# Substitutions in a minibinder against a bacterial response regulatory domain-containing protein

The starting design was a 68-residue helical minibinder, modelled with its first and third helices against the C-terminal region of a bacterial response regulatory domain-containing protein. All structures and outcomes below were computed, and none was measured in an assay.

Target sequence: MGPSIVIVDDHPAIVDGVRAWCARAEPEIRVLASGARVEVALEEPAADAVVLDLQLGSGSPAYGDLARLVDAGRRVVVYSQHADSDTALRCLELGAATYLTKAEGPEHLIPALRAVVQDRPYTPPVLGGAMAADPRPDRPVLSEREREVLLAWFESDSKQLVAQRFHLSVKTVDTYIGRVRIKYADAGRPATTKAALVARALQDGLIDLAGL

Starting design: SKYARRIRMFHDLIVDAFNDLAGANGDKKLARRLGRIVERAARKVRKAKSLKEKAIIMAKALIELEDQ

Predicted complex (target, then binder):
Amino acid sequence: MGPSIVIVDDHPAIVDGVRAWCARAEPEIRVLASGARVEVALEEPAADAVVLDLQLGSGSPAYGDLARLVDAGRRVVVYSQHADSDTALRCLELGAATYLTKAEGPEHLIPALRAVVQDRPYTPPVLGGAMAADPRPDRPVLSEREREVLLAWFESDSKQLVAQRFHLSVKTVDTYIGRVRIKYADAGRPATTKAALVARALQDGLIDLAGL
Amino acid sequence: SKYARRIRMFHDLIVDAFNDLAGANGDKKLARRLGRIVERAARKVRKAKSLKEKAIIMAKALIELEDQ
Repeated sequence: MGPSIVIVDDHPAIVDGVRAWCARAEPEIRVLASGARVEVALEEPAADAVVLDLQLGSGSPAYGDLARLVDAGRRVVVYSQHADSDTALRCLELGAATYLTKAEGPEHLIPALRAVVQDRPYTPPVLGGAMAADPRPDRPVLSEREREVLLAWFESDSKQLVAQRFHLSVKTVDTYIGRVRIKYADAGRPATTKAALVARALQDGLIDLAGL
Repeated sequence: SKYARRIRMFHDLIVDAFNDLAGANGDKKLARRLGRIVERAARKVRKAKSLKEKAIIMAKALIELEDQ
């Protein structure tokens, strides 16, 4: 059975284009719902991923909606008109699985969805450029959930207590910690022990020394 | 208090880091350098007036150990 998604975008032509690409994919990517409001995705918890337009309506980018989906455990592919580095990095910090511009959609959206539903990284050109130009290139970008799990584990020294606190399995907690280790290794700063991870988090400001 | 828990956490992490780093190669020069880091931190912790200050000193010591 192929992967399933929800599309949150208030532009009918965008939704129609994504549906057409998904229908031609092999295996087919099923679009379970689409609509202009994030609630459409929240009402479809069985969907494997969410394609989220950052420009819902006339206001500022929908960072609040992104955060809501991530907090609900959803894999979010941000699909945005914006090509600027700050927007892309901000979405990764909020926990987006990846970031695409709409110009990148024809070549990159379907491969991104396939990778994201398998929890594999996918870095389209604009996101790759933003990450390479980041003035802190040796600092990995952690999702909000990854950061929360990591910090709770540092303080409790019990993955079971962390799992209980976040309503996760211990295996899922291990997965989050493993993703963090992979991100540090990819940044050239491997941290295979808990001591090394704590040191890296302190160096990068993820744990505020004054807030200890 | 949470600072007492953090002090125990940092203590255990510092011990683990020292043993991992000093024991890996039998490098006596590295072991002495790491030992001086730990000893200096211990002196600062003994002079610290609050549990918060002690935790900060130990966090900085852990960073210094892992930078070697």

On binder helix 1, Tyr3, Arg6 and Phe10 gathered around target Leu212, while Leu13 lay against target Lys194, Ala195 and Val198. On helix 3, Ile56, Leu62, Ile63 and Glu66 covered a largely nonpolar surface between target Ala195 and Leu212. Binder Tyr3, Arg6 and Lys52 formed hydrogen bonds to the target backbone, and Asp67 formed one to target Gln203.

## Trial 1: p.Ile63Phe

The p.Ile63Phe variant, set against the starting design, was predicted to be a weaker binder. Ile63 on helix 3 had rested against target Leu202 and Gln203, whereas the variant could not be placed reliably on the target. A rigid aromatic ring may have been too large for the space that isoleucine filled.

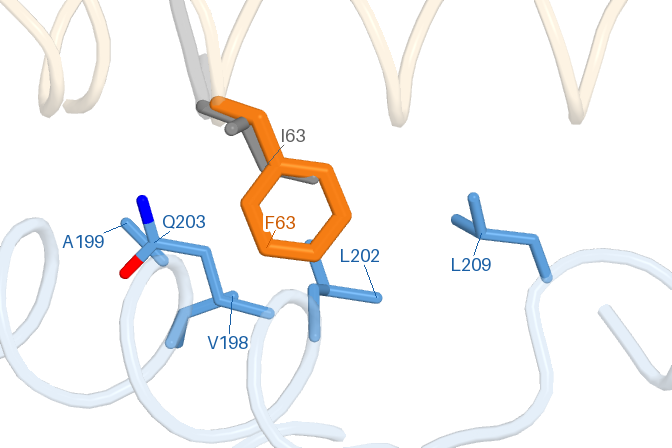
The p.Ile63Phe variant laid onto the earlier pose, with the old side chain gray, the new one orange, and target residues including Leu202 and Gln203 blue. Throughout, dashed lines are the polar contacts of just the one model drawn; the discussion ignores those that don't recur across predictions.

## Trial 2: p.Asp20Ile

With p.Asp20Ile in place, the target was predicted to be engaged less well than by the starting design. Asp20 on helix 1 had only grazed target Thr193, yet the variant had no dependable binding mode. So marginal a contact did not explain the loss.

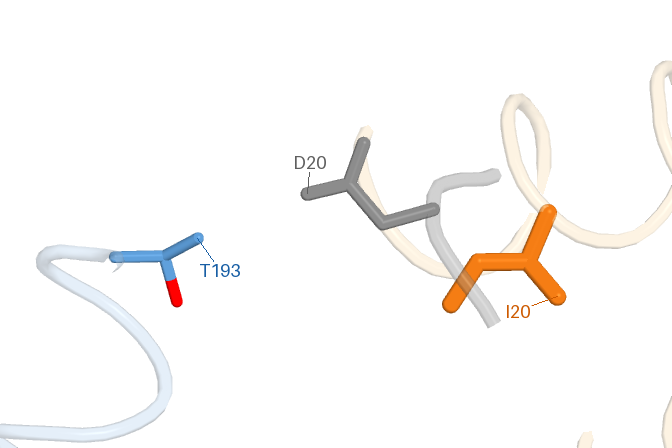
The p.Asp20Ile variant superposed on the earlier pose, beside target Thr193.

## Trial 3: p.Ala59Ser

The affinity of the p.Ala59Ser variant was estimated to be lower than that of the starting design. Ala59 on helix 3 had lightly touched target Leu202, Leu209 and Leu212, and with serine the binder's placement became uncertain. A hydroxyl among these leucines would probably shed water without finding a hydrogen-bond partner in return.

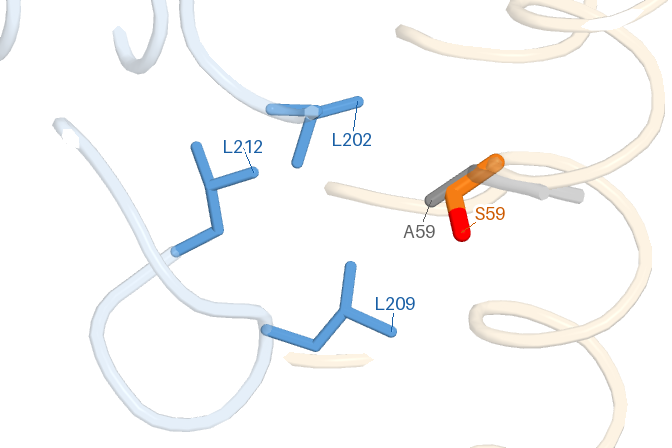
The p.Ala59Ser substitution with target Leu202, Leu209 and Leu212.

## Trial 4: p.Leu62Lys

Compared with the starting design, the p.Leu62Lys variant was modelled as a weaker binder. Leu62 on helix 3 had packed against target Val198, and no reliable complex emerged with lysine. The likely cause was the cost of burying a charge where leucine had fitted a nonpolar surface.

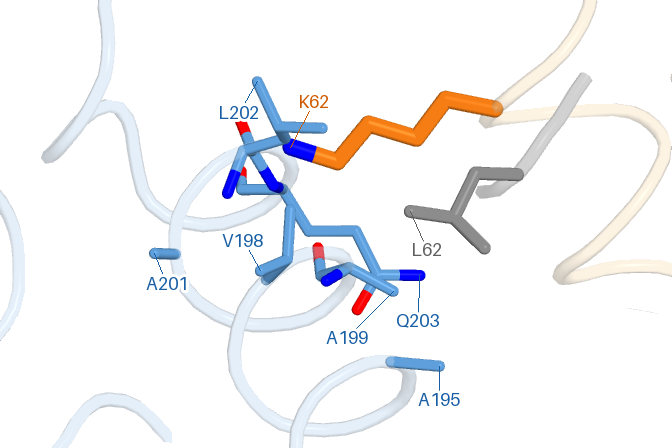
The p.Leu62Lys variant laid onto the earlier pose, near target Ala195, Val198, Ala199 and Leu202.

## Trial 5: p.Glu66Asp

With p.Glu66Asp, predicted engagement of the target was worse than for the starting design. Glu66 on helix 3 had lain across target Ala195, Ala196 and Ala199, but the variant's position was poorly defined. Aspartate keeps the charge and has one fewer methylene, so it probably offered these alanines less nonpolar surface.

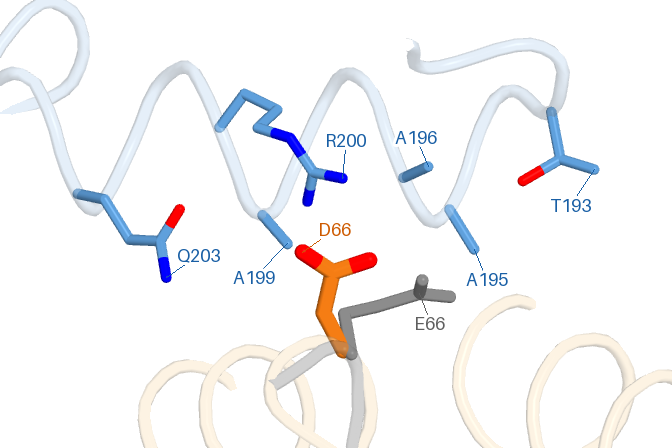
The p.Glu66Asp variant superposed on the earlier pose, near target Ala195, Ala196 and Ala199.

## Trial 6: p.Tyr3Arg

The affinity of the p.Tyr3Arg variant was estimated to be higher than that of the starting design, and it became the current lead. On helix 1, Arg3 kept the hydrogen bond that tyrosine had made to the backbone of target Leu212, but gave up the packing against that residue. Leu212 ends the modelled target chain, so a positive side chain may have been favored by the terminal carboxylate.

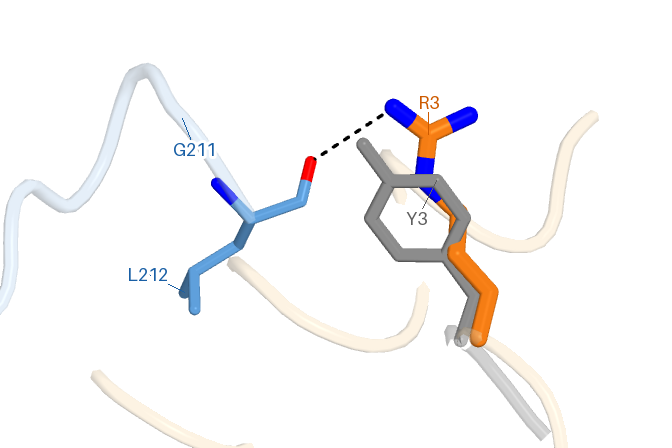
The p.Tyr3Arg substitution beside target Gly211 and Leu212.

## Trial 7: p.Glu66Tyr

The p.Glu66Tyr variant, set against the current lead, was predicted to be a much stronger binder, and Tyr66 was carried forward with Arg3. Tyrosine covered the same target residues as glutamate, namely Ala195, Ala196 and Ala199. Elsewhere on helix 3, Lys60 gained contact with target Leu209 and Leu62 with target Ala199. Alanines leave a shallow nonpolar patch on a helix, which a broad, uncharged ring probably covered better than either acidic side chain.

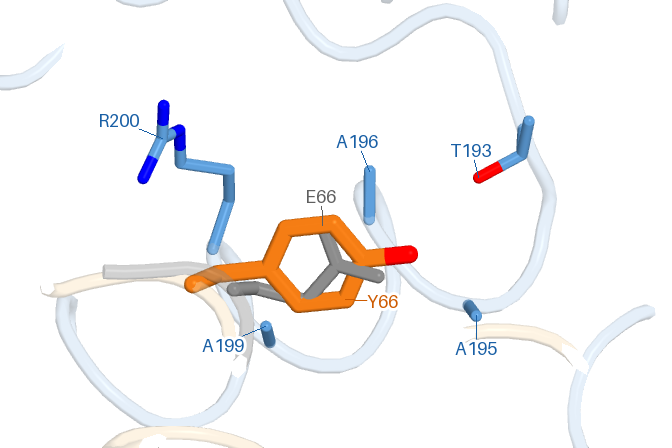
The p.Glu66Tyr substitution with target Thr193, Ala195, Ala196, Ala199 and Arg200.

## Trial 8: p.Phe10Tyr

With p.Phe10Tyr in place, the target was predicted to be engaged better than by the current lead, so Tyr10 joined Arg3 and Tyr66. At this helix 1 position, both rings rested against target Leu212. The added hydroxyl may have suited a partly exposed site, but it had no identified hydrogen bond to the target, and the contacts left the gain unexplained.

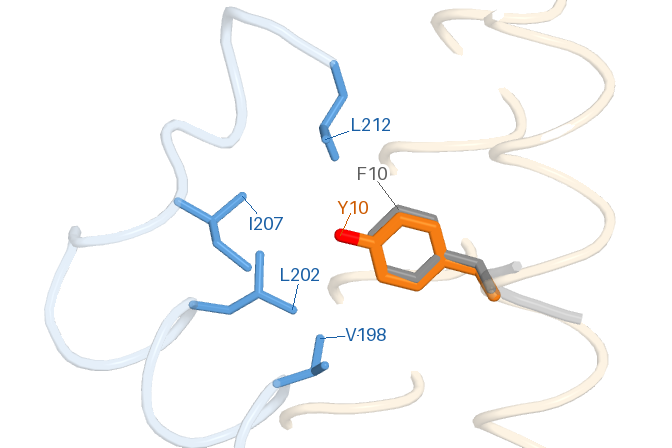
The p.Phe10Tyr substitution with target Val198, Leu202, Ile207 and Leu212.

## Trial 9: p.Lys29Asp

The affinity of the p.Lys29Asp variant was estimated to be close to that of the current lead, which was retained. Neither side chain at this helix 2 position made a persistent contact with the target. The charge reversal was presumably too remote from the interface to matter.

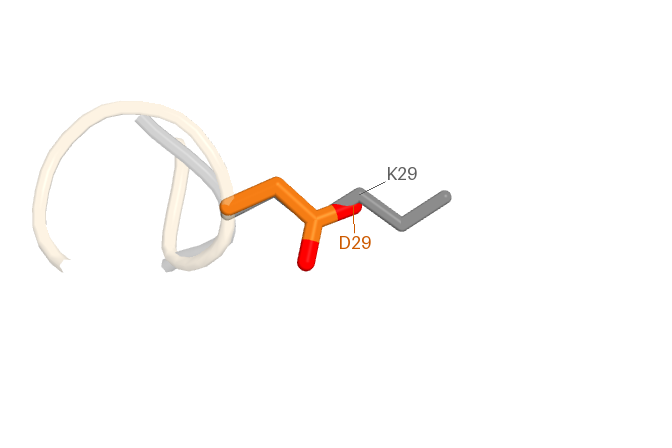
The p.Lys29Asp substitution, with no target residue near enough to be drawn.

## Trial 10: p.Lys49Ile

Set against the current lead, the p.Lys49Ile variant was modelled as an equivalent binder and was not adopted. Position 49 lay in a binder loop and had no stable target contact as either lysine or isoleucine. A contact present in the lead between binder Ala55 and target Leu212 disappeared, with no evident cost.

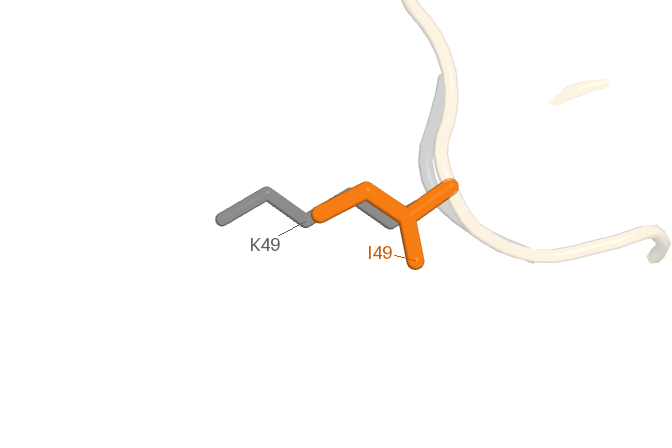
The p.Lys49Ile substitution, with no target residue within drawing range.

## Trial 11: p.Lys2Arg

With p.Lys2Arg, the target was predicted to be engaged about as well as by the current lead, and Lys2 was kept. This exchange near the start of helix 1 preserved the positive charge. Neither residue contacted the target consistently, in contrast to the neighboring Arg3.

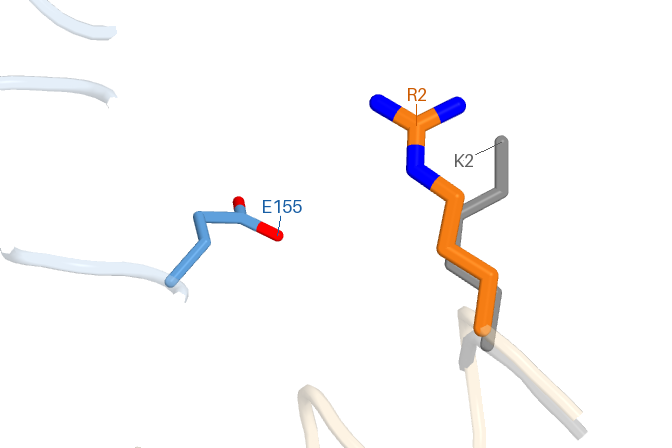
The p.Lys2Arg substitution with target Glu155.

## Trial 12: p.Tyr66Glu

The affinity of the p.Tyr66Glu variant was estimated to be far lower than that of the current lead, so Tyr66 stayed. The restored glutamate still lay against target Ala195, Ala196 and Ala199, while binder Ala55 lost its contact with target Leu212. This reversal supported the inference from trial 7 that how well the alanine patch was covered mattered more than simply reaching it.

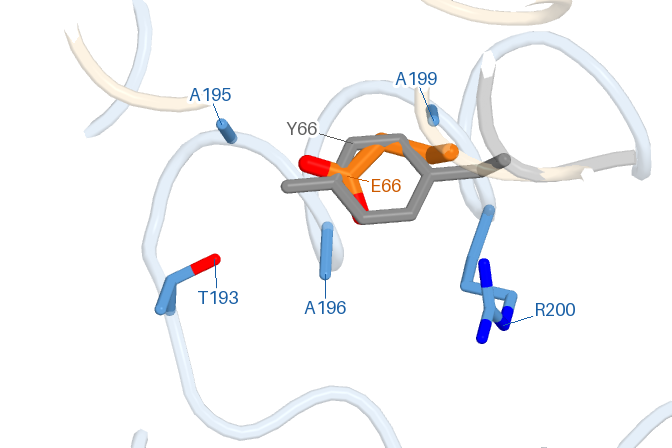
The p.Tyr66Glu substitution near target Ala195, Ala196 and Ala199.

## Trial 13: p.Tyr10Leu

The p.Tyr10Leu variant was predicted to be a weaker binder than the current lead and was set aside. Tyr10 had packed against target Leu212, whereas Leu10 held no lasting target contact, and binder Ile56 also parted from Leu212. Binder Arg3 gained packing against Leu212, Arg6 a hydrogen bond to the backbone of target Gly211, and Met9 a contact with target Glu155. These additions did not compensate, suggesting that position 10 needed the reach and flat face of an aromatic ring.

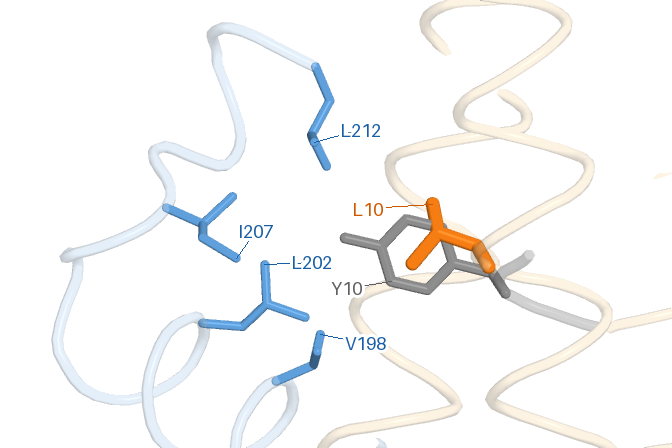
The p.Tyr10Leu substitution with target Val198, Leu202, Ile207 and Leu212.

## Trial 14: p.Asp67Thr

With p.Asp67Thr in place, computed engagement of the target was similar to that of the current lead, which remained unchanged. Asp67, near the end of helix 3, had formed a hydrogen bond to target Gln203, which threonine only brushed. The bond apparently contributed little, perhaps because water competes for polar groups at the rim of an interface.

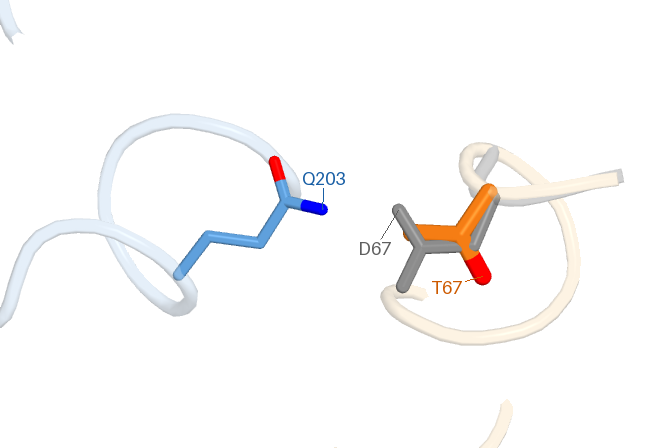
The p.Asp67Thr substitution beside target Gln203, with the old binder laid onto the new pose.

## Trial 15: p.Asn25Ser

The estimated affinity of the p.Asn25Ser variant was close to that of the current lead, and the substitution was not carried forward. One small polar residue replaced another in a binder loop, and neither had a sustained contact with the target.

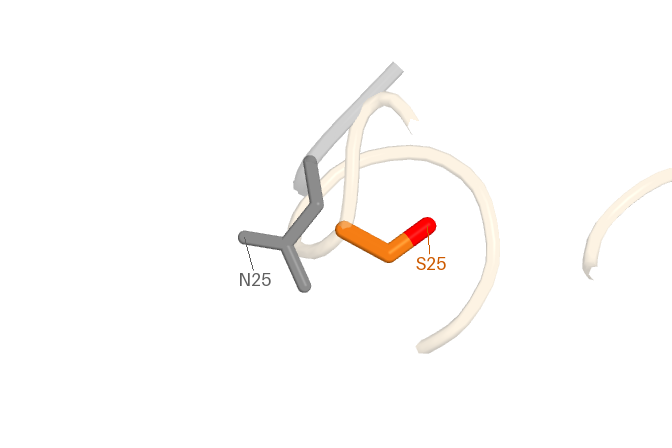
The p.Asn25Ser substitution, with no target residue close enough to appear.

## Trial 16: p.Leu62Pro

The p.Leu62Pro variant, set against the current lead, was predicted to be a much weaker binder and was dropped. Leu62 had sat against target Val198 and Ala199, and the proline variant gave no trustworthy arrangement of the complex. Proline lacks the backbone amide hydrogen that a helix relies on, so it may have distorted helix 3 as well as removing leucine's packing.

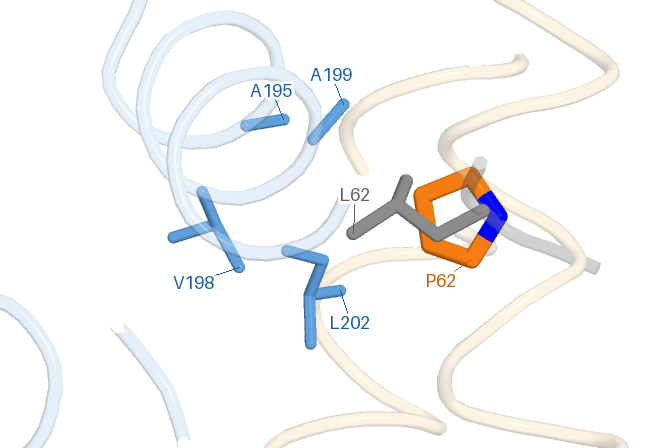
The p.Leu62Pro substitution with target Ala195, Val198, Ala199 and Leu202.

## Trial 17: p.Lys52Met

With p.Lys52Met, the target was predicted to be engaged less well than by the current lead, so Lys52 was retained. This helix 3 lysine had formed a hydrogen bond to the backbone of target Ala210. Methionine only skimmed target Ala210 and Leu212, and binder Ala55 no longer packed against Leu212. Because the Ala55 contact had been lost harmlessly in trial 10, the missing hydrogen-bond donor was the likelier cause.

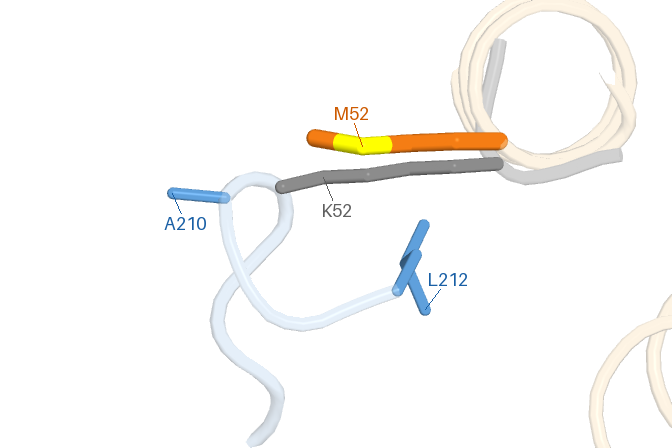
The p.Lys52Met substitution beside target Ala210 and Leu212.

## Trial 18: p.Leu62Trp

The affinity of the p.Leu62Trp variant was estimated to be far lower than that of the current lead, and Leu62 was kept. Leucine had fitted against target Val198 and Ala199, but with tryptophan the binder could not be positioned with confidence. The bulky indole probably overfilled the site. Together with the lysine and proline results, this suggested that size and shape mattered here alongside hydrophobicity.

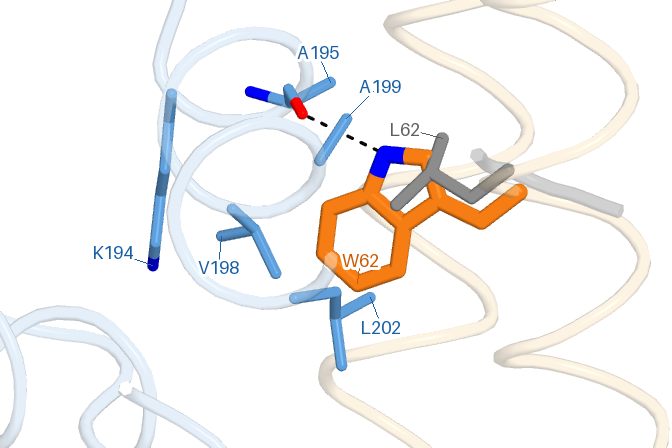
The p.Leu62Trp substitution with target Lys194, Ala195, Val198, Ala199 and Leu202.

## Final design and interface preferences

The best design overall carried p.Tyr3Arg + p.Phe10Tyr + p.Glu66Tyr. It was predicted to bind far better than the starting design, and its interface was modelled with confidence.

Final design: SKRARRIRMYHDLIVDAFNDLAGANGDKKLARRLGRIVERAARKVRKAKSLKEKAIIMAKALIELYDQ

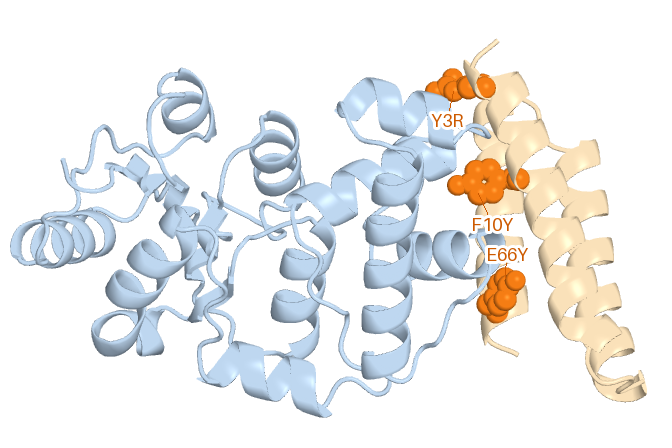
The whole final complex, with the target pale blue, the binder pale orange, and the side chains that differ from the start shown as orange spheres.

The predictions favored a close, mostly nonpolar fit between binder helix 3 and the target surface from Ala195 to Leu212. The largest gain came from tyrosine at binder position 66, over target Ala195, Ala196 and Ala199. Medium-sized aliphatic residues were preferred at 62 and 63, and alanine over serine at 59. Binder Leu13, Ala55, Ile56 and Lys60 added packing, and Arg6 formed a salt bridge with target Glu155, although none of these positions was varied.

Around the end of the target chain, the predictions favored an aromatic ring at binder position 10, preferably tyrosine, against target Leu212. They also favored long, positively charged hydrogen-bond donors at 3 and 52, directed at the backbone of target Leu212 and Ala210, respectively.

The changes to avoid, by the same predictions, were large rings at binder positions 62 and 63, lysine or proline at 62, acidic residues at 66, and loss of the ring at 10 or the donor at 52. Isoleucine at 20 was also disfavored, for reasons that remained unclear. The substitutions tried at 2, 25, 29, 49 and 67 left predicted binding about the same.